Q: How can an antibody grip a largely helical patch where oily side chains, which favor burial, lie beside charged ones, which need water or a partner? The target is a glutamine amidotransferase type-2 domain-containing protein from Flavobacterium.

Its sequence is: MHNGKINFAGIRDYILENELTDSVAIVLHPDSFDSLAMDYISQHGFMERPFEILGITILEDTTGSISRNKIETVEI

The starting antibody Fv is: VH: EVQLVQSGAEVKKPGESLKISCKGSGYTSTDFTMGWVRQMPGKGLEWMGDIRPEDSETTYSEKFKVQVTISADKSISTAYLQWSSLKASDTAMYYCARYATLFSRYPIYIILYWGQGTLVTVSS VL: DIVMTQTPLSLSVTPGQPASISCRSSQSVEKDDGYNLLHWYLQKPGQSPQLLIYKASSLLSGVPDRFSGSGSGTDFTLKISRVEAEDVGVYYCSQSFDTTNTFGQGTKVEIK

A: It has to match both shape and charge. All structures and outcomes here are computed predictions, not measurements. Numbering runs sequentially along each chain, and each variant is compared with the template, the best design so far.

Q: What does light-chain p.Phe97Tyr do in CDR-L3?

A: It ranks about the same, so the starting design remains the template. Neither has a reliable pose, leaving no contacts to interpret.

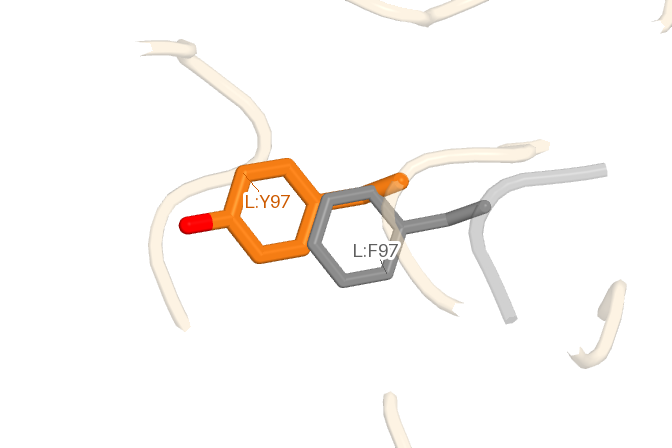
Light-chain p.Phe97Tyr, with no target residue near enough to draw; close-ups show old side chains gray, new ones orange and target residues blue. Only one of the repeated predictions is pictured each time, with dashes for its possible hydrogen bonds; the text counts only contacts that most of the models share.

Q: What about heavy-chain p.Phe103Tyr with light-chain p.Tyr35Arg?

A: This variant ranks far better and becomes the template. A credible pose emerges: heavy-chain Tyr103 in CDR-H3 rests against target Met47 and Arg49, while light-chain Arg35 in CDR-L1 forms salt bridges with target Asp34 and Glu60. A positive charge plausibly suits that acidic pair, though neither substitution can be credited alone.

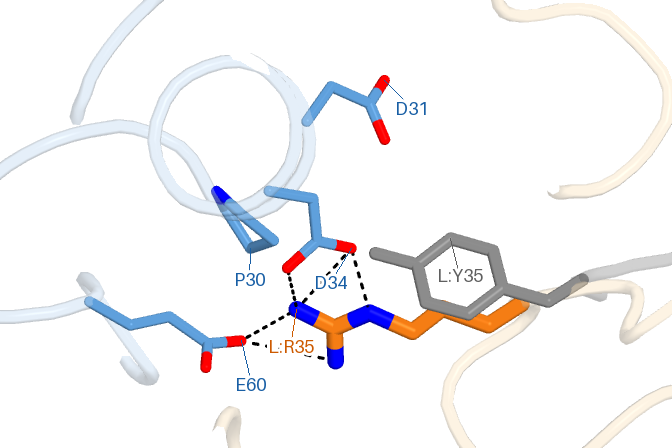
Light-chain p.Tyr35Arg with target Pro30, Asp31, Asp34 and Glu60.

Q: And heavy-chain p.Ala100Met with p.Leu102His, in CDR-H3?

A: They rank far worse, with no dependable pose. In the template, heavy-chain Ala100 nestles against target Met38 and Ile41, and Leu102 against target Asp34, Ala37 and Met38. Extra bulk or a polar ring may fit this mostly nonpolar helix face poorly.

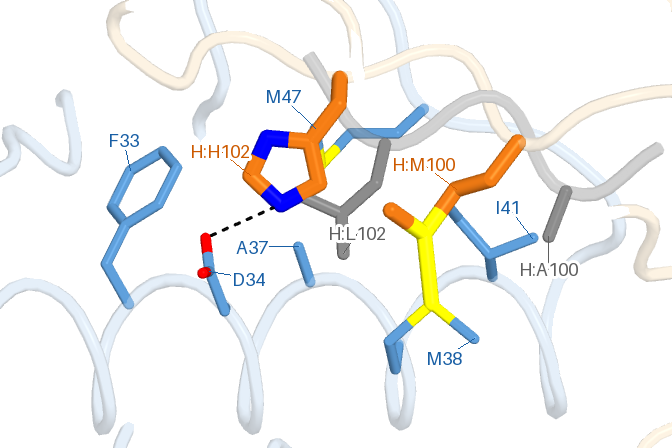
Heavy-chain p.Ala100Met and p.Leu102His with target Asp34, Ala37, Met38 and Ile41.

Q: How does heavy-chain p.Ser104Lys fare with light-chain p.Tyr54Phe?

A: The pair ranks far worse and cannot be placed with confidence. Heavy-chain Ser104 in CDR-H3 originally grazes target Phe33, Asp34 and Glu60, and light-chain framework Tyr54 lies against target Met38. Lysine may be too long despite the nearby acids, or the tyrosine hydroxyl may matter.

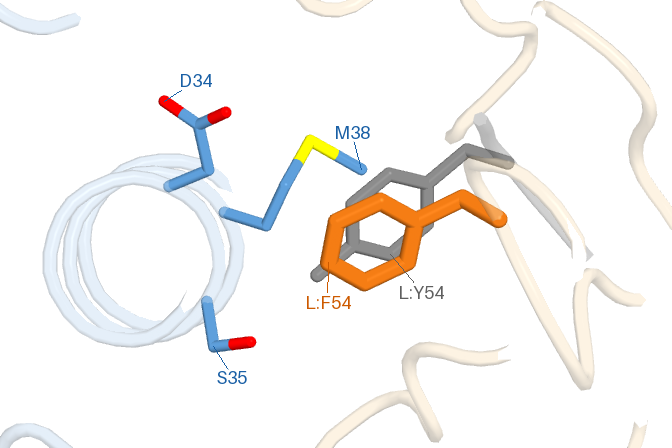
Light-chain p.Tyr54Phe with target Asp34, Ser35 and Met38.

Q: What comes of heavy-chain p.Thr28Arg with p.Ser29Phe, in CDR-H1?

A: The result ranks far worse. Heavy-chain Arg28 gains a salt bridge to target Glu48, but both positions give up contact with target Phe46. Although light-chain Leu60 settles onto target Met38, heavy-chain Ala100 and Tyr103 lose their packing against target Ile41 and Met47, respectively. The new charge pair apparently cannot repay those losses.

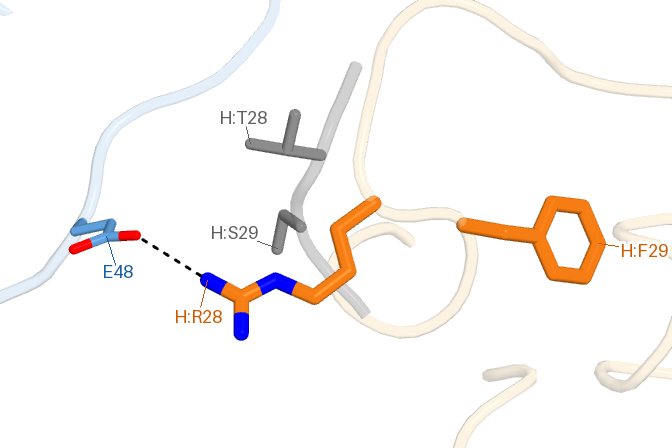
Heavy-chain p.Thr28Arg and p.Ser29Phe with target Glu48, the old binder overlaid on the new pose.

Q: What about heavy-chain p.Ala100Pro with light-chain p.Leu60Ile?

A: That ranks far worse too. Heavy-chain Pro100 keeps alanine's contact with target Ile41 but loses Met38. In CDR-L2, light-chain Ile60 still skims target Met38 but no longer Ser42. Proline may distort CDR-H3, although its effect is not isolated.

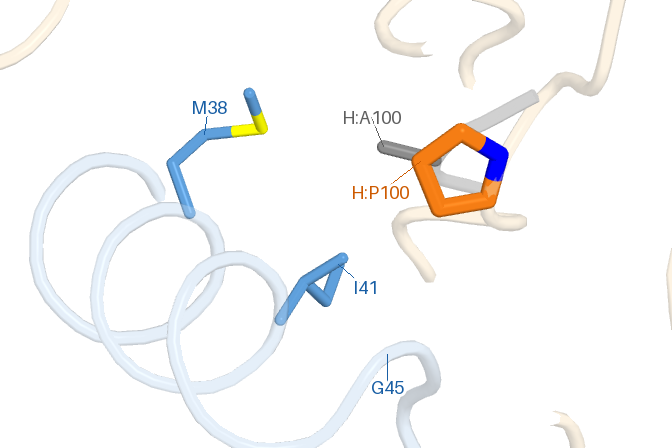
Heavy-chain p.Ala100Pro with target Met38, Ile41 and Gly45.

Q: And heavy-chain p.Ser29Arg alone?

A: The ranking is essentially unchanged, and the template stays. Arginine lies against target Phe46 as serine does, suggesting that this contact does not require a small side chain.

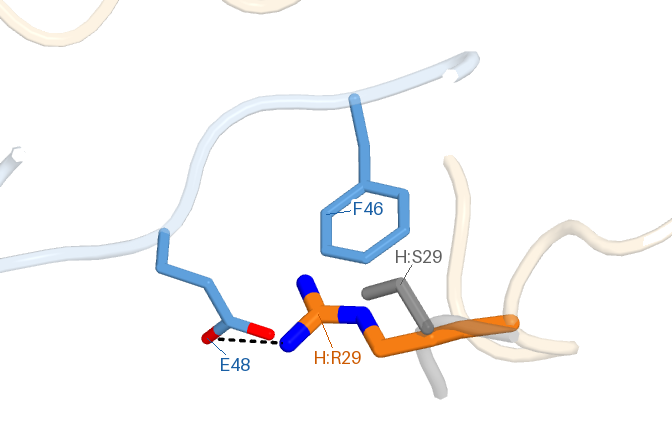
Heavy-chain p.Ser29Arg with target Phe46 and Glu48.

Q: How do heavy-chain p.Tyr27Phe and p.Tyr103Glu do?

A: Together they rank far worse. In CDR-H1, heavy-chain Phe27 trades faint contacts with target His44, Gly45 and Phe46 for firmer contact with Gly45. Heavy-chain Glu103 still meets target Met47 and Arg49, so the contacts do not explain the drop. Perhaps an aromatic ring covers those side chains better than a carboxylate does.

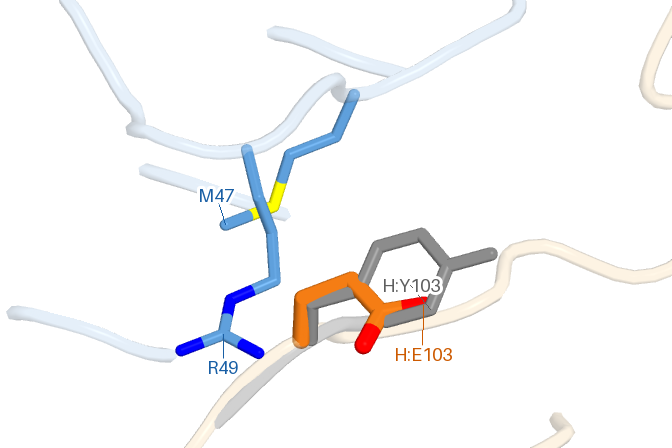
Heavy-chain p.Tyr103Glu with target Met47 and Arg49.

Q: What does heavy-chain p.Phe32Val do in CDR-H1?

A: It ranks better and is carried forward. Phenylalanine makes no consistent target contact, whereas valine brushes target Phe46. Heavy-chain Arg105 also gains a backbone hydrogen bond to target Glu60, and heavy-chain Ile110 and light-chain Leu60 close onto target Met38. The smaller side chain may let neighboring loops seat more closely.

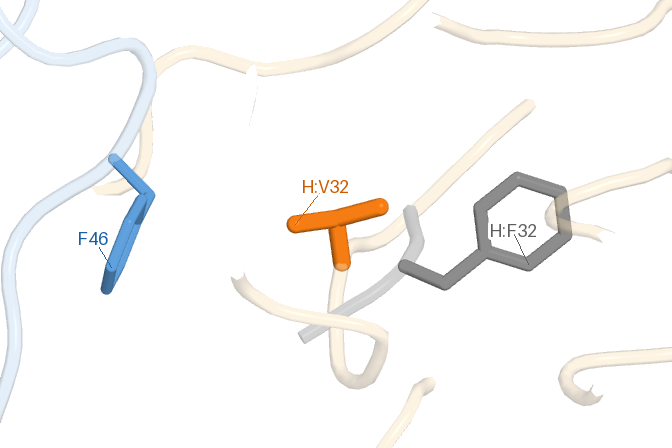
Heavy-chain p.Phe32Val with target Phe46.

Q: What about heavy-chain p.Arg98His with p.Ala100Met, in CDR-H3?

A: This combination ranks far worse. Both heavy-chain positions keep their contacts: His98 hydrogen-bonds to the backbone of target Gly45, and Met100 meets target Met38 and Ile41. Heavy-chain Tyr113 gains a hydrogen bond to the backbone of target Ser42, but heavy-chain Arg105 loses its bond to target Glu60, and light-chain Leu60 its packing against target Met38. The interface may be shifting to accommodate the pair.

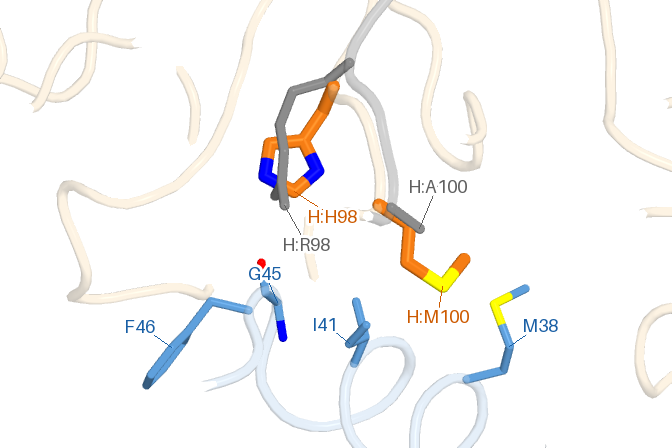
Heavy-chain p.Arg98His and p.Ala100Met with target Met38, Ile41, Gly45 and Phe46.

Q: And heavy-chain p.Pro53Leu with p.Leu102Ile?

A: The variant ranks better, so both enter the template. Heavy-chain position 53, in CDR-H2, has no lasting target contact either way, and Ile102 covers target Asp34, Ala37 and Met38 as leucine does. Heavy-chain Asp31 gains a salt bridge with target Arg49, which also comes near the like charge of heavy-chain Arg52. A subtle loop adjustment could be responsible, arising from either substitution.

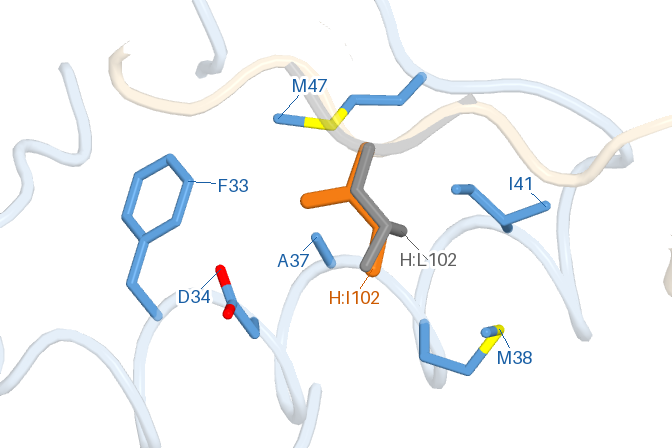
Heavy-chain p.Leu102Ile with target Phe33, Asp34, Ala37, Met38, Ile41 and Met47.

Q: How does heavy-chain p.Thr101Ile fare in CDR-H3?

A: It ranks about level and is not kept. Either side chain only grazes target Ile41 and Met47, so the added nonpolar surface probably finds little to bury.

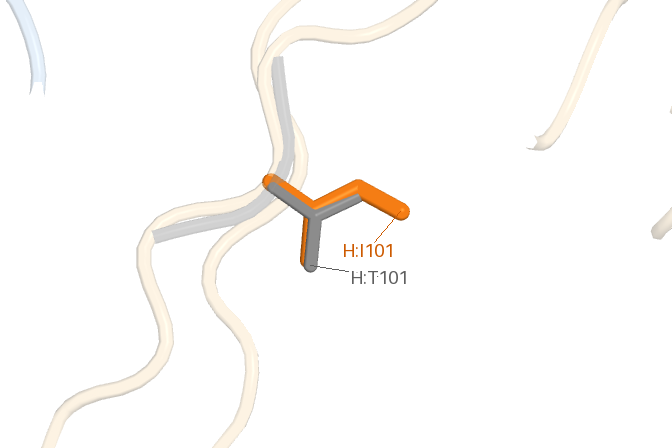
Heavy-chain p.Thr101Ile, with no target residue near enough to draw.

Q: What follows from heavy-chain p.Ser104Asn with light-chain p.Arg35His?

A: The design ranks far worse. Heavy-chain Asn104 exchanges packing against target Phe33 for hydrogen bonds to Asp34 and Glu60, while light-chain His35 loses the salt bridges to those acids and merely brushes Asp34. Heavy-chain Arg105 and Ile110 lose their packing against target Thr62 and Met38, respectively. Neutral hydrogen bonds seem a poor replacement for charge pairing, even with light-chain Asp33 no longer near the like charge of target Glu60.

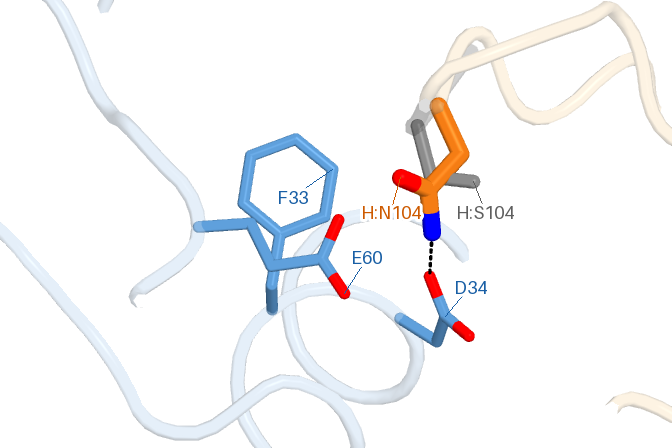
Heavy-chain p.Ser104Asn with target Phe33, Asp34 and Glu60.

Q: And light-chain p.Tyr54Gly?

A: It ranks worse. Removing the ring ends its contact with target Met38. Light-chain Lys55 also loses its salt bridge to target Asp31, and heavy-chain Ser104 swaps packing against target Phe33 for a hydrogen bond to Glu60. The tyrosine probably both covers the methionine and steadies nearby contacts.

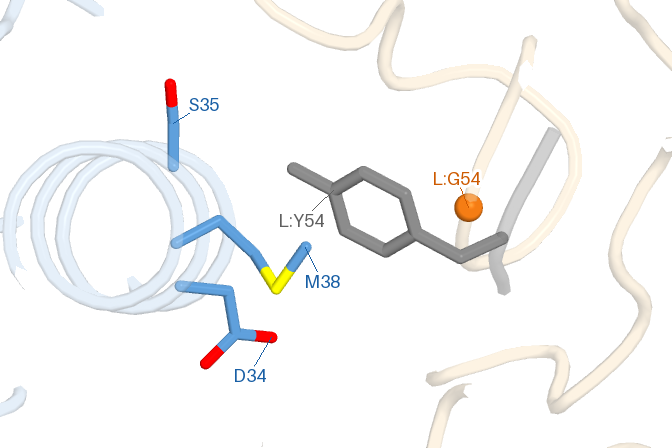
Light-chain p.Tyr54Gly with target Asp34, Ser35 and Met38.

Q: What about heavy-chain p.Arg105Tyr with p.Ile108Lys, in CDR-H3?

A: These rank far worse. Heavy-chain Arg105 lies along target Glu60 and Thr62, with a backbone hydrogen bond to Glu60, whereas tyrosine only skims Glu60. Heavy-chain Lys108 loses isoleucine's faint contact with target Asp34. New packing appears against target Gly45, Met47 and Met38, but seemingly does not compensate.

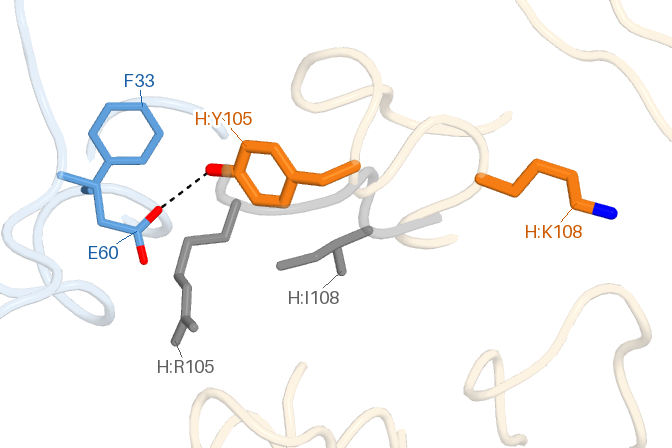
Heavy-chain p.Arg105Tyr and p.Ile108Lys with target Phe33 and Glu60, the old binder overlaid on the new pose.

Q: How does heavy-chain p.Arg52Tyr do with p.Thr101Ile?

A: The ranking hardly moves, and the template stands. Heavy-chain Tyr52, in CDR-H2, replaces a like charge near target Arg49 with a light touch. Heavy-chain Ile101 again grazes target Ile41 and Met47, while heavy-chain Tyr27 loses its packing against target Gly45. Any relief of repulsion appears small or offset.

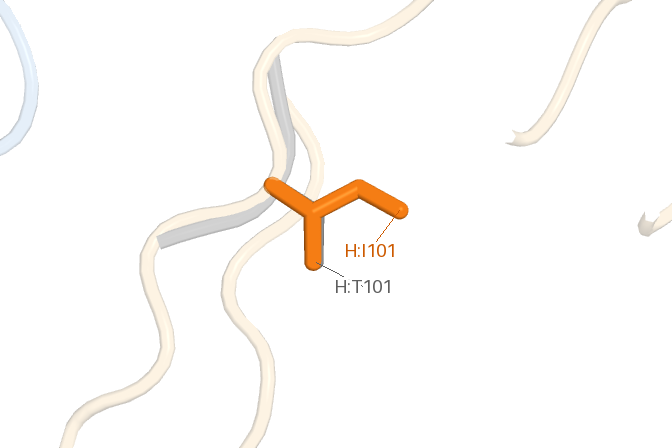
Heavy-chain p.Thr101Ile, with no target residue within drawing distance.

Q: Which design is best overall?

A: It carries heavy-chain p.Phe32Val, p.Pro53Leu, p.Leu102Ile and p.Phe103Tyr, plus light-chain p.Tyr35Arg. It ranks far better than the start, and its interface is confidently predicted.

Its sequence is: VH: EVQLVQSGAEVKKPGESLKISCKGSGYTSTDVTMGWVRQMPGKGLEWMGDIRLEDSETTYSEKFKVQVTISADKSISTAYLQWSSLKASDTAMYYCARYATIYSRYPIYIILYWGQGTLVTVSS VL: DIVMTQTPLSLSVTPGQPASISCRSSQSVEKDDGRNLLHWYLQKPGQSPQLLIYKASSLLSGVPDRFSGSGSGTDFTLKISRVEAEDVGVYYCSQSFDTTNTFGQGTKVEIK

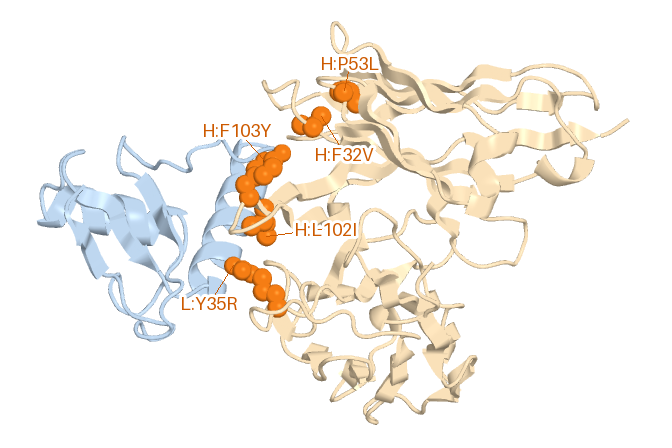
The whole final complex, with the target pale blue, the binder pale orange and side chains that differ from the start as orange spheres.

Q: What does this target want from a binder?

A: The predictions favor nonpolar cover over target Ala37, Met38 and Ile41. That comes from a small heavy-chain Ala100, aliphatic heavy-chain Ile102 and Ile110, and light-chain Tyr54 and Leu60. Beside it, they favor positive charge, with light-chain Arg35 facing target Asp34 and Glu60, and light-chain Lys55 facing target Asp31 and Asp34.

Along the target's loops, the preferred design sets aromatic heavy-chain Tyr103 against target Met47 and Arg49, and acidic heavy-chain Asp31 against that same arginine. Heavy-chain Arg98 and Arg105 supply hydrogen bonds to target Gly45 and Glu60, respectively, small heavy-chain Ser104 fits against target Phe33, and valine is favored over phenylalanine at heavy-chain position 32.

The predictions argue against stripping the ring from light-chain Tyr54. Less certainly, because the substitutions come in pairs, they disfavor replacing light-chain Arg35 and, in the heavy chain, bulk or proline at 100, histidine at 102, an acid at 103, larger residues at 104 and tyrosine at 105. A new salt bridge or hydrogen bond is not expected to strengthen binding if it costs the surrounding packing.